# Tuning a minibinder against a Macrococcus spore coat protein

The surface this binder covers on a Macrococcus spore coat protein is mostly helical, with exposed aromatic and aliphatic side chains lying among charged, largely acidic ones. The binder, 70 residues long, meets it with two helices. All structures here are modeled, so read every effect on binding as a prediction, not a measurement.

Target sequence: MKLKKSSTRLIYVEAKKISLHELNMKYNPAYITAKIMDYEEAIQEMYHQNTSHVTHTGTAWVSVSCPIEDLTIKIIDMRERLECYKKYSDNRLQQLFQVLDKYTDEEKRDYYRYITSDGKEMSETIKKLQYDLYQVVNNERIVRHKSTEKERKKMHREIVANHVMNIKAVLSPQREVLVL

Starting binder: MSSLSSSEFRAALVINAVVRYAVRKVAGKGSISRRRRLARRIVYAYFRRQYPKELPYLKKDIDRAIRRAL

A model of the two together, with the target as the first chain:
Amino acid sequence: MKLKKSSTRLIYVEAKKISLHELNMKYNPAYITAKIMDYEEAIQEMYHQNTSHVTHTGTAWVSVSCPIEDLTIKIIDMRERLECYKKYSDNRLQQLFQVLDKYTDEEKRDYYRYITSDGKEMSETIKKLQYDLYQVVNNERIVRHKSTEKERKKMHREIVANHVMNIKAVLSPQREVLVL
Amino acid sequence: MSSLSSSEFRAALVINAVVRYAVRKVAGKGSISRRRRLARRIVYAYFRRQYPKELPYLKKDIDRAIRRAL
């Protein structure tokens, strides 16, 4: 059988639902909140080390030298990672709430019970959410792919057009001086 | 209120998440009274940083959630 190389290239058959693992870790306000608070605590602890290397001797504060440059770099790196995580998590929560906002009050309560029970109170609502959330997430992936492909094709056309213009400028020299 | 608005539902999820984290952090740190005080401090610090505009409207819900979690 001959494989056609086209936009429909070989695609792995995947389940058309968000896994429970992803739902509990990527699309879970409780997990995301806990991770943000852990990051902030770690940064705060590093910040205290950087700014609190002062030892109290009863009547005076004594500064203790530390590798401030290394600690400052680590603090900046952790802040940058936290902001990245917040950005990605905000997008994921927006996708989750885009789905949940359309659910009935009983379905919303089913989700609340699932989250607050650490996944112990499963329901048909959660099974439905796995599929509905997949549709939102997958549609966004498709839109991004089409956008990126359009930009790549535009950039390629511009590169080719510039190449053709440069070749025309070289092949139609009005002043031929460089042969010397 | 007998039905959940979108913003109330989102607030309930966030409040529960922050309170559960704070309760874990203060576990074993004394009486119920002391643990409630410490947890309240943690929760309000988080909301003051992350949701400063919303915090004034959430105080009742936050305090109720802390009391229920104990």

Every swap is made in the binder, and each variant is built on and compared with the current lead, the best design so far.

## Variant 1

Tyr46Arg, in helix 2, is predicted to be harmless but no improvement. Arginine keeps tyrosine's packing against target Met37 and adds a salt bridge to target Glu40. Binder Gln50, however, loses its hydrogen bond to that glutamate, which may cancel the gain.

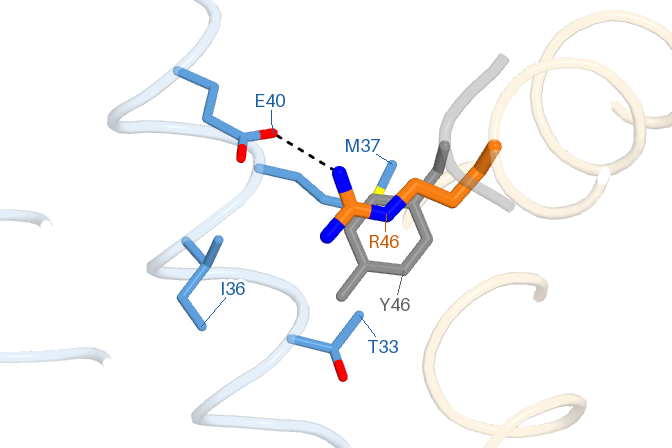
Tyr46Arg near Met37 and Glu40, with the old side chain gray, the new one orange and target residues blue. Dashes in these pictures mark polar contacts in a single prediction; the discussion ignores those that don't recur across predictions.

## Variant 2

Tyr46His with Gln50Arg, both in helix 2, scores above the starting design and becomes the current lead. The smaller histidine ring still rests on target Met37. Position 50 trades hydrogen bonds with target Glu40 and Lys86 for a salt bridge to Asp90. Positive charge plausibly suits this acidic area, though either swap could be responsible.

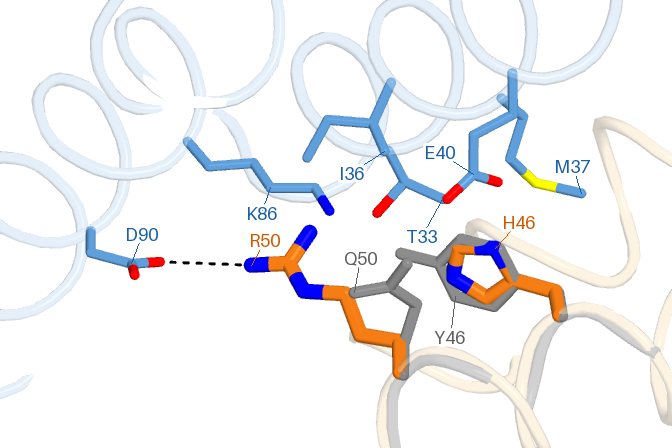
Tyr46His and Gln50Arg with target Met37, Glu40, Lys86 and Asp90.

## Variant 3

Val14Leu and Asn16His, in helix 1, score level with the lead and are not kept. Neither valine nor leucine holds the target steadily, while position 16 moves from target Tyr112 to Thr116. The binder shifts, exchanging contacts without apparent benefit.

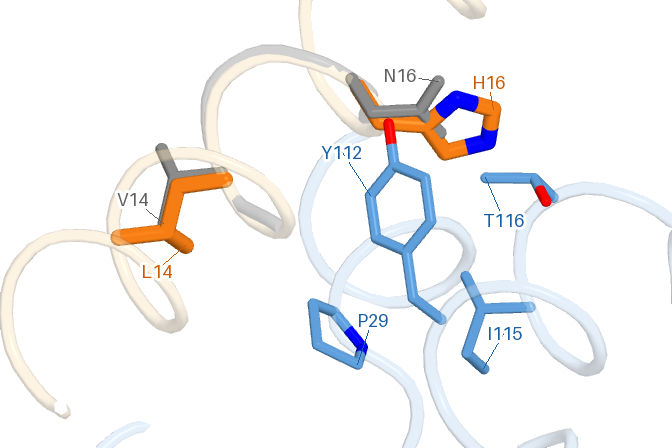
Val14Leu and Asn16His near target Pro29, Tyr112 and Thr116.

## Variant 4

Ala17Leu plus Arg20Phe, also in helix 1, scores far below the lead. Alanine sat against target Ala30 and Thr33; leucine meets Pro29 and Ala30 in a shifted pose, perhaps for lack of room. Phenylalanine finds no lasting partner, giving up arginine's salt bridge to target Asp118 and hydrogen bond to the Ile115 backbone.

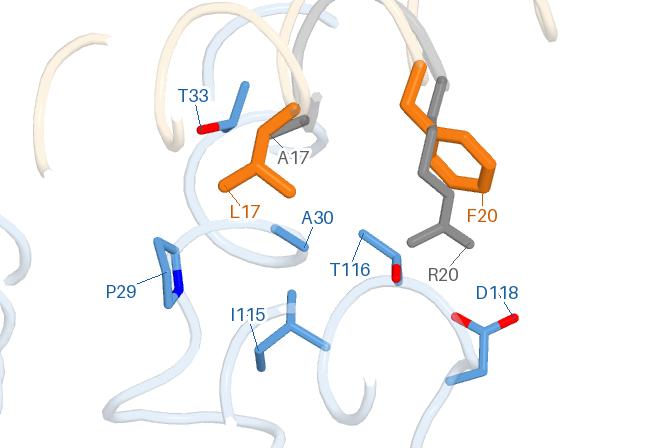
Ala17Leu and Arg20Phe with target Ala30, Thr33, Ile115 and Asp118.

## Variant 5

Together, Phe9Leu and Leu13His are predicted to be very harmful. The original helix 1 pair covers target Phe97, Leu100, Lys108, Tyr111 and Tyr112. The variant has no reliable modeled placement, so its contacts cannot be read. Shrinking one hydrophobic side chain and making the other polar probably undermines this patch.

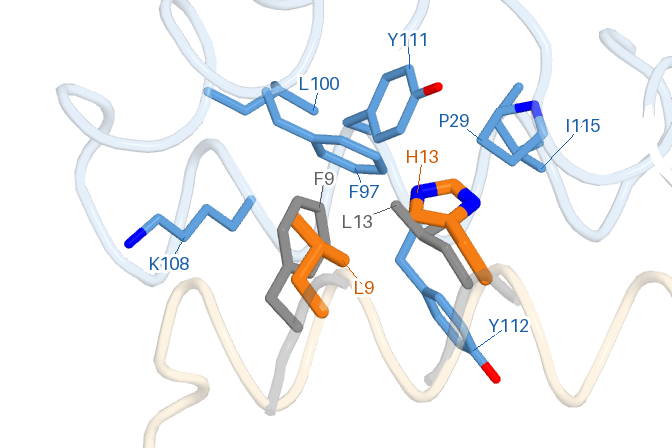
Phe9Leu and Leu13His with target Phe97, Leu100, Tyr111 and Tyr112.

## Variant 6

With Asn16Leu and Tyr21Ile in helix 1, the design scores well below the lead. Leu16 keeps target Tyr112 and adds Thr116. Ile21 still lies against target Ala34 and Met37, but cannot make tyrosine's hydrogen bonds to Asp38 and Glu41. A purely greasy side chain may suit this polar edge poorly, though its effect is not isolated.

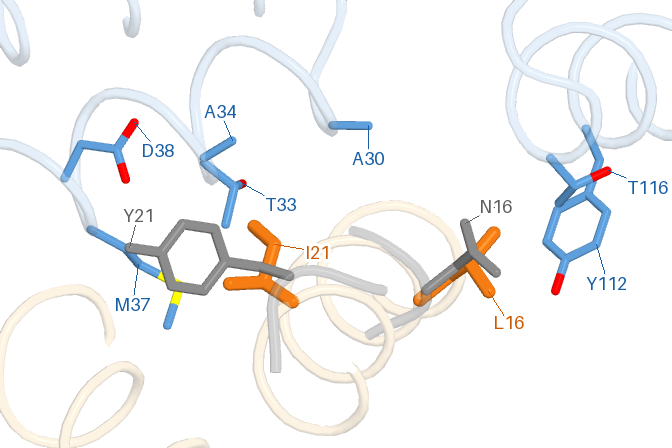
Asn16Leu and Tyr21Ile near target Met37, Asp38, Tyr112 and Thr116.

## Variant 7

His46Gln is predicted to be harmful. Both side chains contact target Met37, but binder Tyr21 now loses its hydrogen bonds to target Asp38, and binder Val18 leaves target Thr33. A flexible glutamine may support the neighboring contacts less well than a ring.

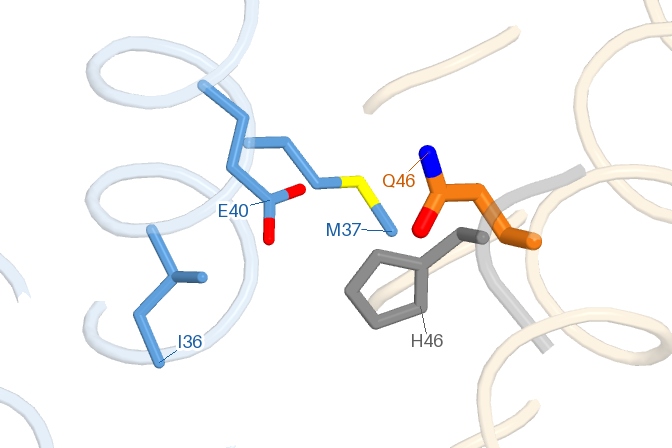
His46Gln beside target Ile36, Met37 and Glu40.

## Variant 8

Arg10Leu combined with Ala12Ile, in helix 1, scores far below the lead. Leucine retains target Phe97 and picks up Pro29, but forfeits the salt bridge to Asp101, and the pose moves. Position 12 only grazes target Tyr112 either way, making the lost charge pair the likelier cause.

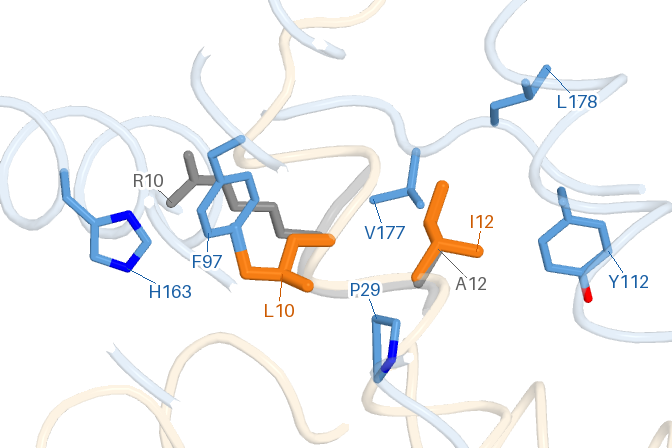
Arg10Leu and Ala12Ile near target Pro29, Phe97 and Tyr112, with the old binder laid onto the new pose.

## Variant 9

On its own, Val14Leu is predicted to be neutral, and the lead stands. Valine had no consistent partner, and leucine merely brushes target Pro29 and Leu93, apparently burying too little surface to matter.

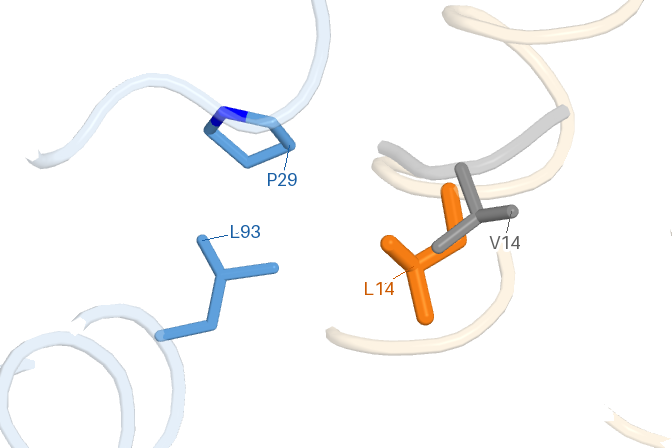
Val14Leu near target Pro29 and Leu93.

## Variant 10

Arg20Lys with Tyr21Glu is predicted to be helpful, and both swaps carry forward. Lysine preserves the salt bridge to target Asp118 but drops the Ile115 backbone bond. Glutamate stays against target Ala34 and Met37, loses tyrosine's hydrogen bonds and sits near the like-charged Asp38.

Those changes alone do not explain a gain. The answer may lie nearby: binder Arg24 now pairs with target Asp38, binder Lys25 settles on target Met37, and binder Leu13 reaches target Ile115.

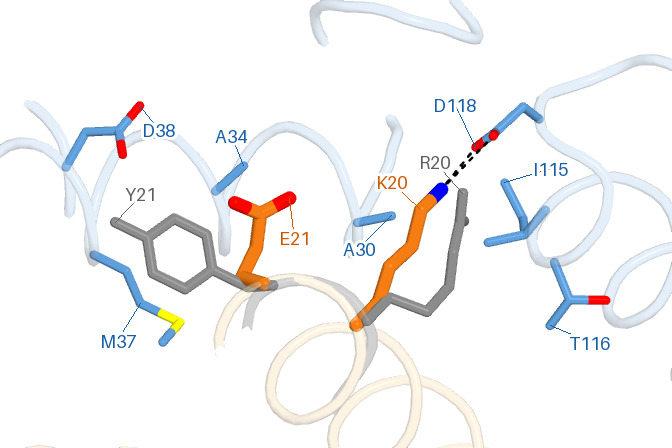
Arg20Lys and Tyr21Glu with target Ala34, Met37, Asp38 and Asp118.

## Variant 11

Val18Ala, in helix 1, scores above the current lead and replaces it. Alanine gives up valine's contact with target Thr33 but keeps Met37, while binder His46 and Arg50 both gain packing against target Ile36. Removing bulk here seems to let helix 2 settle closer.

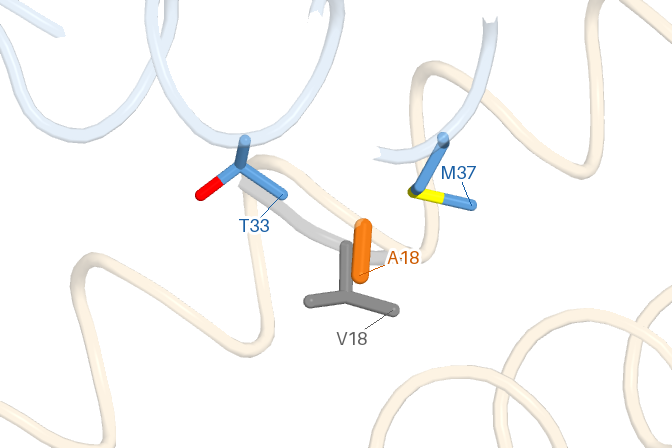
Val18Ala beside target Thr33 and Met37.

## Variant 12

The pair Phe9Tyr and Ala18Ile scores far below the lead. Tyrosine keeps target Leu100 and Lys108 and hydrogen-bonds to the latter's backbone, but loses Phe97 and Tyr111. Isoleucine contacts target Thr33 instead of Met37. Since trimming position 18 helped, renewed crowding is a reasonable suspect.

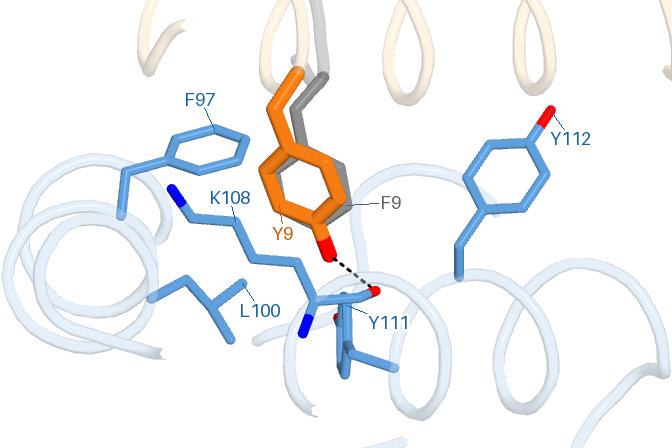
Phe9Tyr among target Phe97, Leu100, Lys108 and Tyr111.

## Variant 13

Val14Asn is predicted to be harmful. Where valine only skimmed target Thr33, asparagine packs and hydrogen-bonds with it. Meanwhile binder Phe9 loses target Leu100 and Tyr111, suggesting that the new polar contact comes at the expense of more valuable hydrophobic packing.

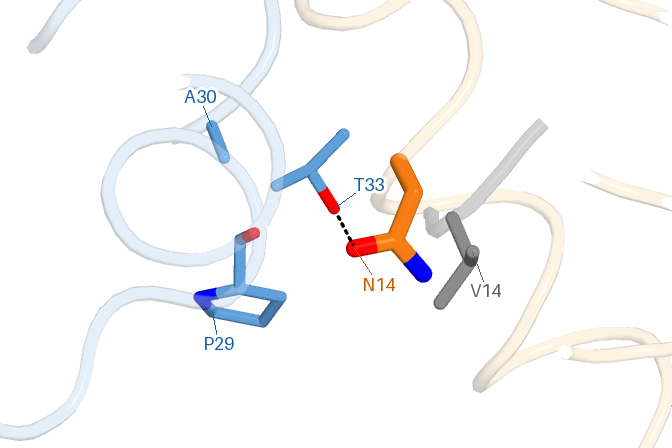
Val14Asn near target Pro29, Ala30 and Thr33.

## Variant 14

Phe9Tyr with Lys20Arg scores on a par with the lead and is set aside. Tyrosine again trades target Phe97 and Tyr111 for the Lys108 backbone bond, and arginine pairs with target Asp118 as lysine did. This tolerance points toward Ala18Ile as the main problem in variant 12.

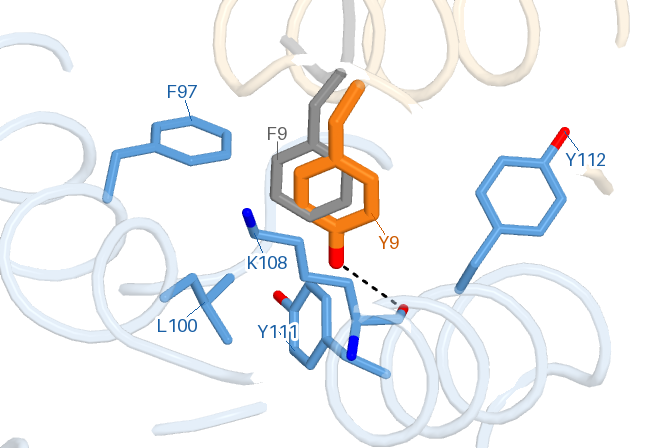
Phe9Tyr near target Phe97, Lys108 and Tyr111, with the old binder laid onto the new pose.

## Variant 15

Ala18Leu plus Arg49Lys, in helix 2 for the latter, is predicted to do substantial harm. Leucine adds target Thr33 to alanine's Met37 contact, while binder His46 loses target Ile36, consistent with crowding again. Lysine hardly reaches target Glu40, where arginine had packed and formed a salt bridge. Both swaps may contribute.

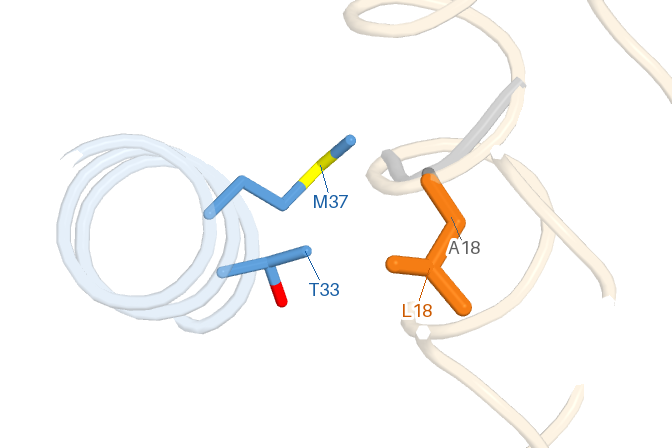
Ala18Leu beside target Thr33 and Met37, with the old binder laid onto the new pose.

## Variant 16

Asn16His and Glu21Tyr make no predicted difference, so the lead stays. Histidine firms up asparagine's faint contact with target Thr116. Tyrosine restores hydrogen bonds to target Asp38 and Glu41, but binder Arg24 and Lys25 lose their salt bridges to Asp38. These look like comparable ways of engaging the same acidic patch.

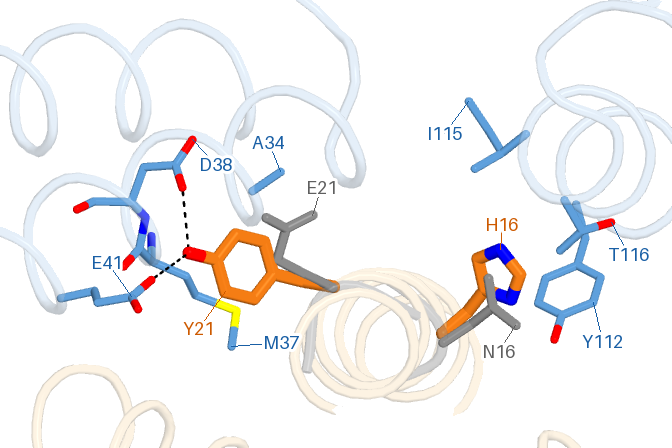
Asn16His and Glu21Tyr with target Asp38, Glu41 and Thr116.

## Variant 17

Lys29Ser, in a binder loop, together with His46Arg scores far below the lead. Position 29 has no stable target contact before or after. Arginine replaces histidine's hydrogen bond to target Glu40 with a salt bridge but loses Ile36 and Met37. In variant 1, arginine kept Met37 and was tolerated, so lost packing may matter here, though the loop swap cannot be excluded.

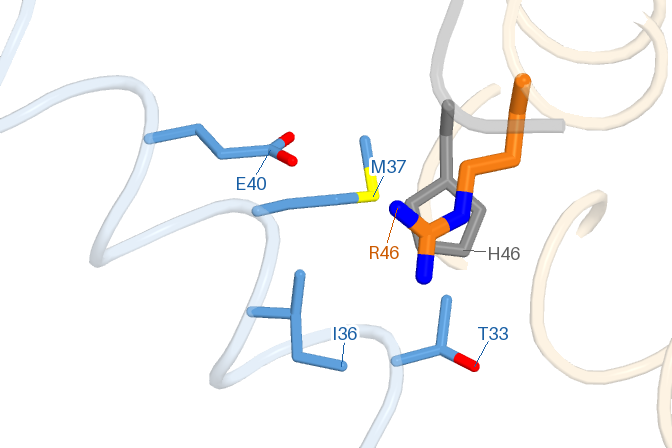
His46Arg near target Ile36, Met37 and Glu40.

## Variant 18

Arg10Gln with Leu13Ile scores below the lead. Glutamine stays on target Phe97 but offers Asp101 only a hydrogen bond in place of a salt bridge, and binder Ser6 loses its own bond to that aspartate. Isoleucine keeps leucine's partners except target Ile115. Either loss could explain the decline.

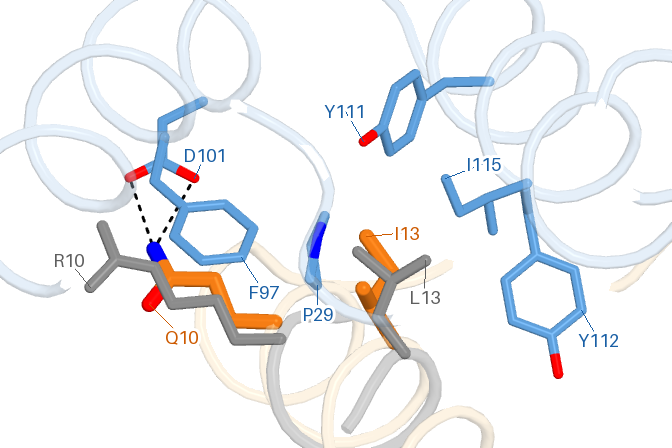
Arg10Gln and Leu13Ile with target Phe97, Asp101 and Ile115.

## What this target wants

The best design is variant 11, carrying Val18Ala, Arg20Lys, Tyr21Glu, Tyr46His and Gln50Arg. It scores far above the start, with a confidently predicted interface.

Final binder: MSSLSSSEFRAALVINAAVKEAVRKVAGKGSISRRRRLARRIVYAHFRRRYPKELPYLKKDIDRAIRRAL

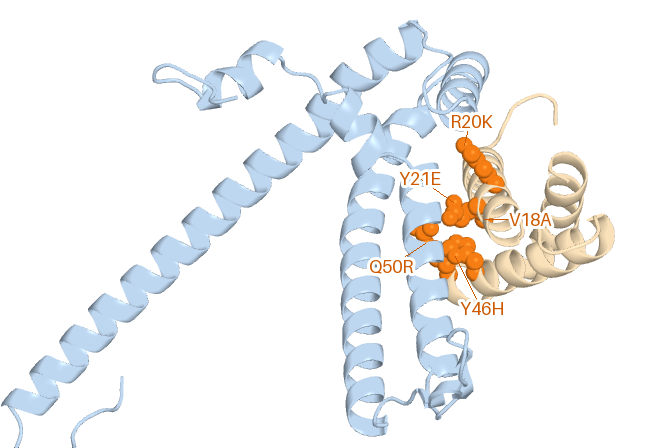
The final complex, with the target pale blue, the binder pale orange and side chains that differ from the start as orange spheres.

The predictions favor an aromatic ring at binder position 9 and leucine at 13, covering the hydrophobic patch around target Phe97, Tyr111 and Tyr112. They favor alanine at 18, against target Met37, and less certainly at 17. Histidine suits 46, where it packs against target Ile36 and Met37.

Around this packing, the models favor positive side chains facing the target's acids: binder Arg10 to Asp101, lysine or arginine at 20 to Asp118, Arg49 to Glu40 and Arg50 to Asp90. Position 21 accepts glutamate or tyrosine, with binder Arg24 and Lys25 engaging target Asp38 in the glutamate version.

The predictions argue against bulk at 18, asparagine at 14 and glutamine at 46. On the weaker evidence of paired swaps, they also discourage a polar residue at 13, a purely hydrophobic one at 21, and removing the charge at 10 or 20.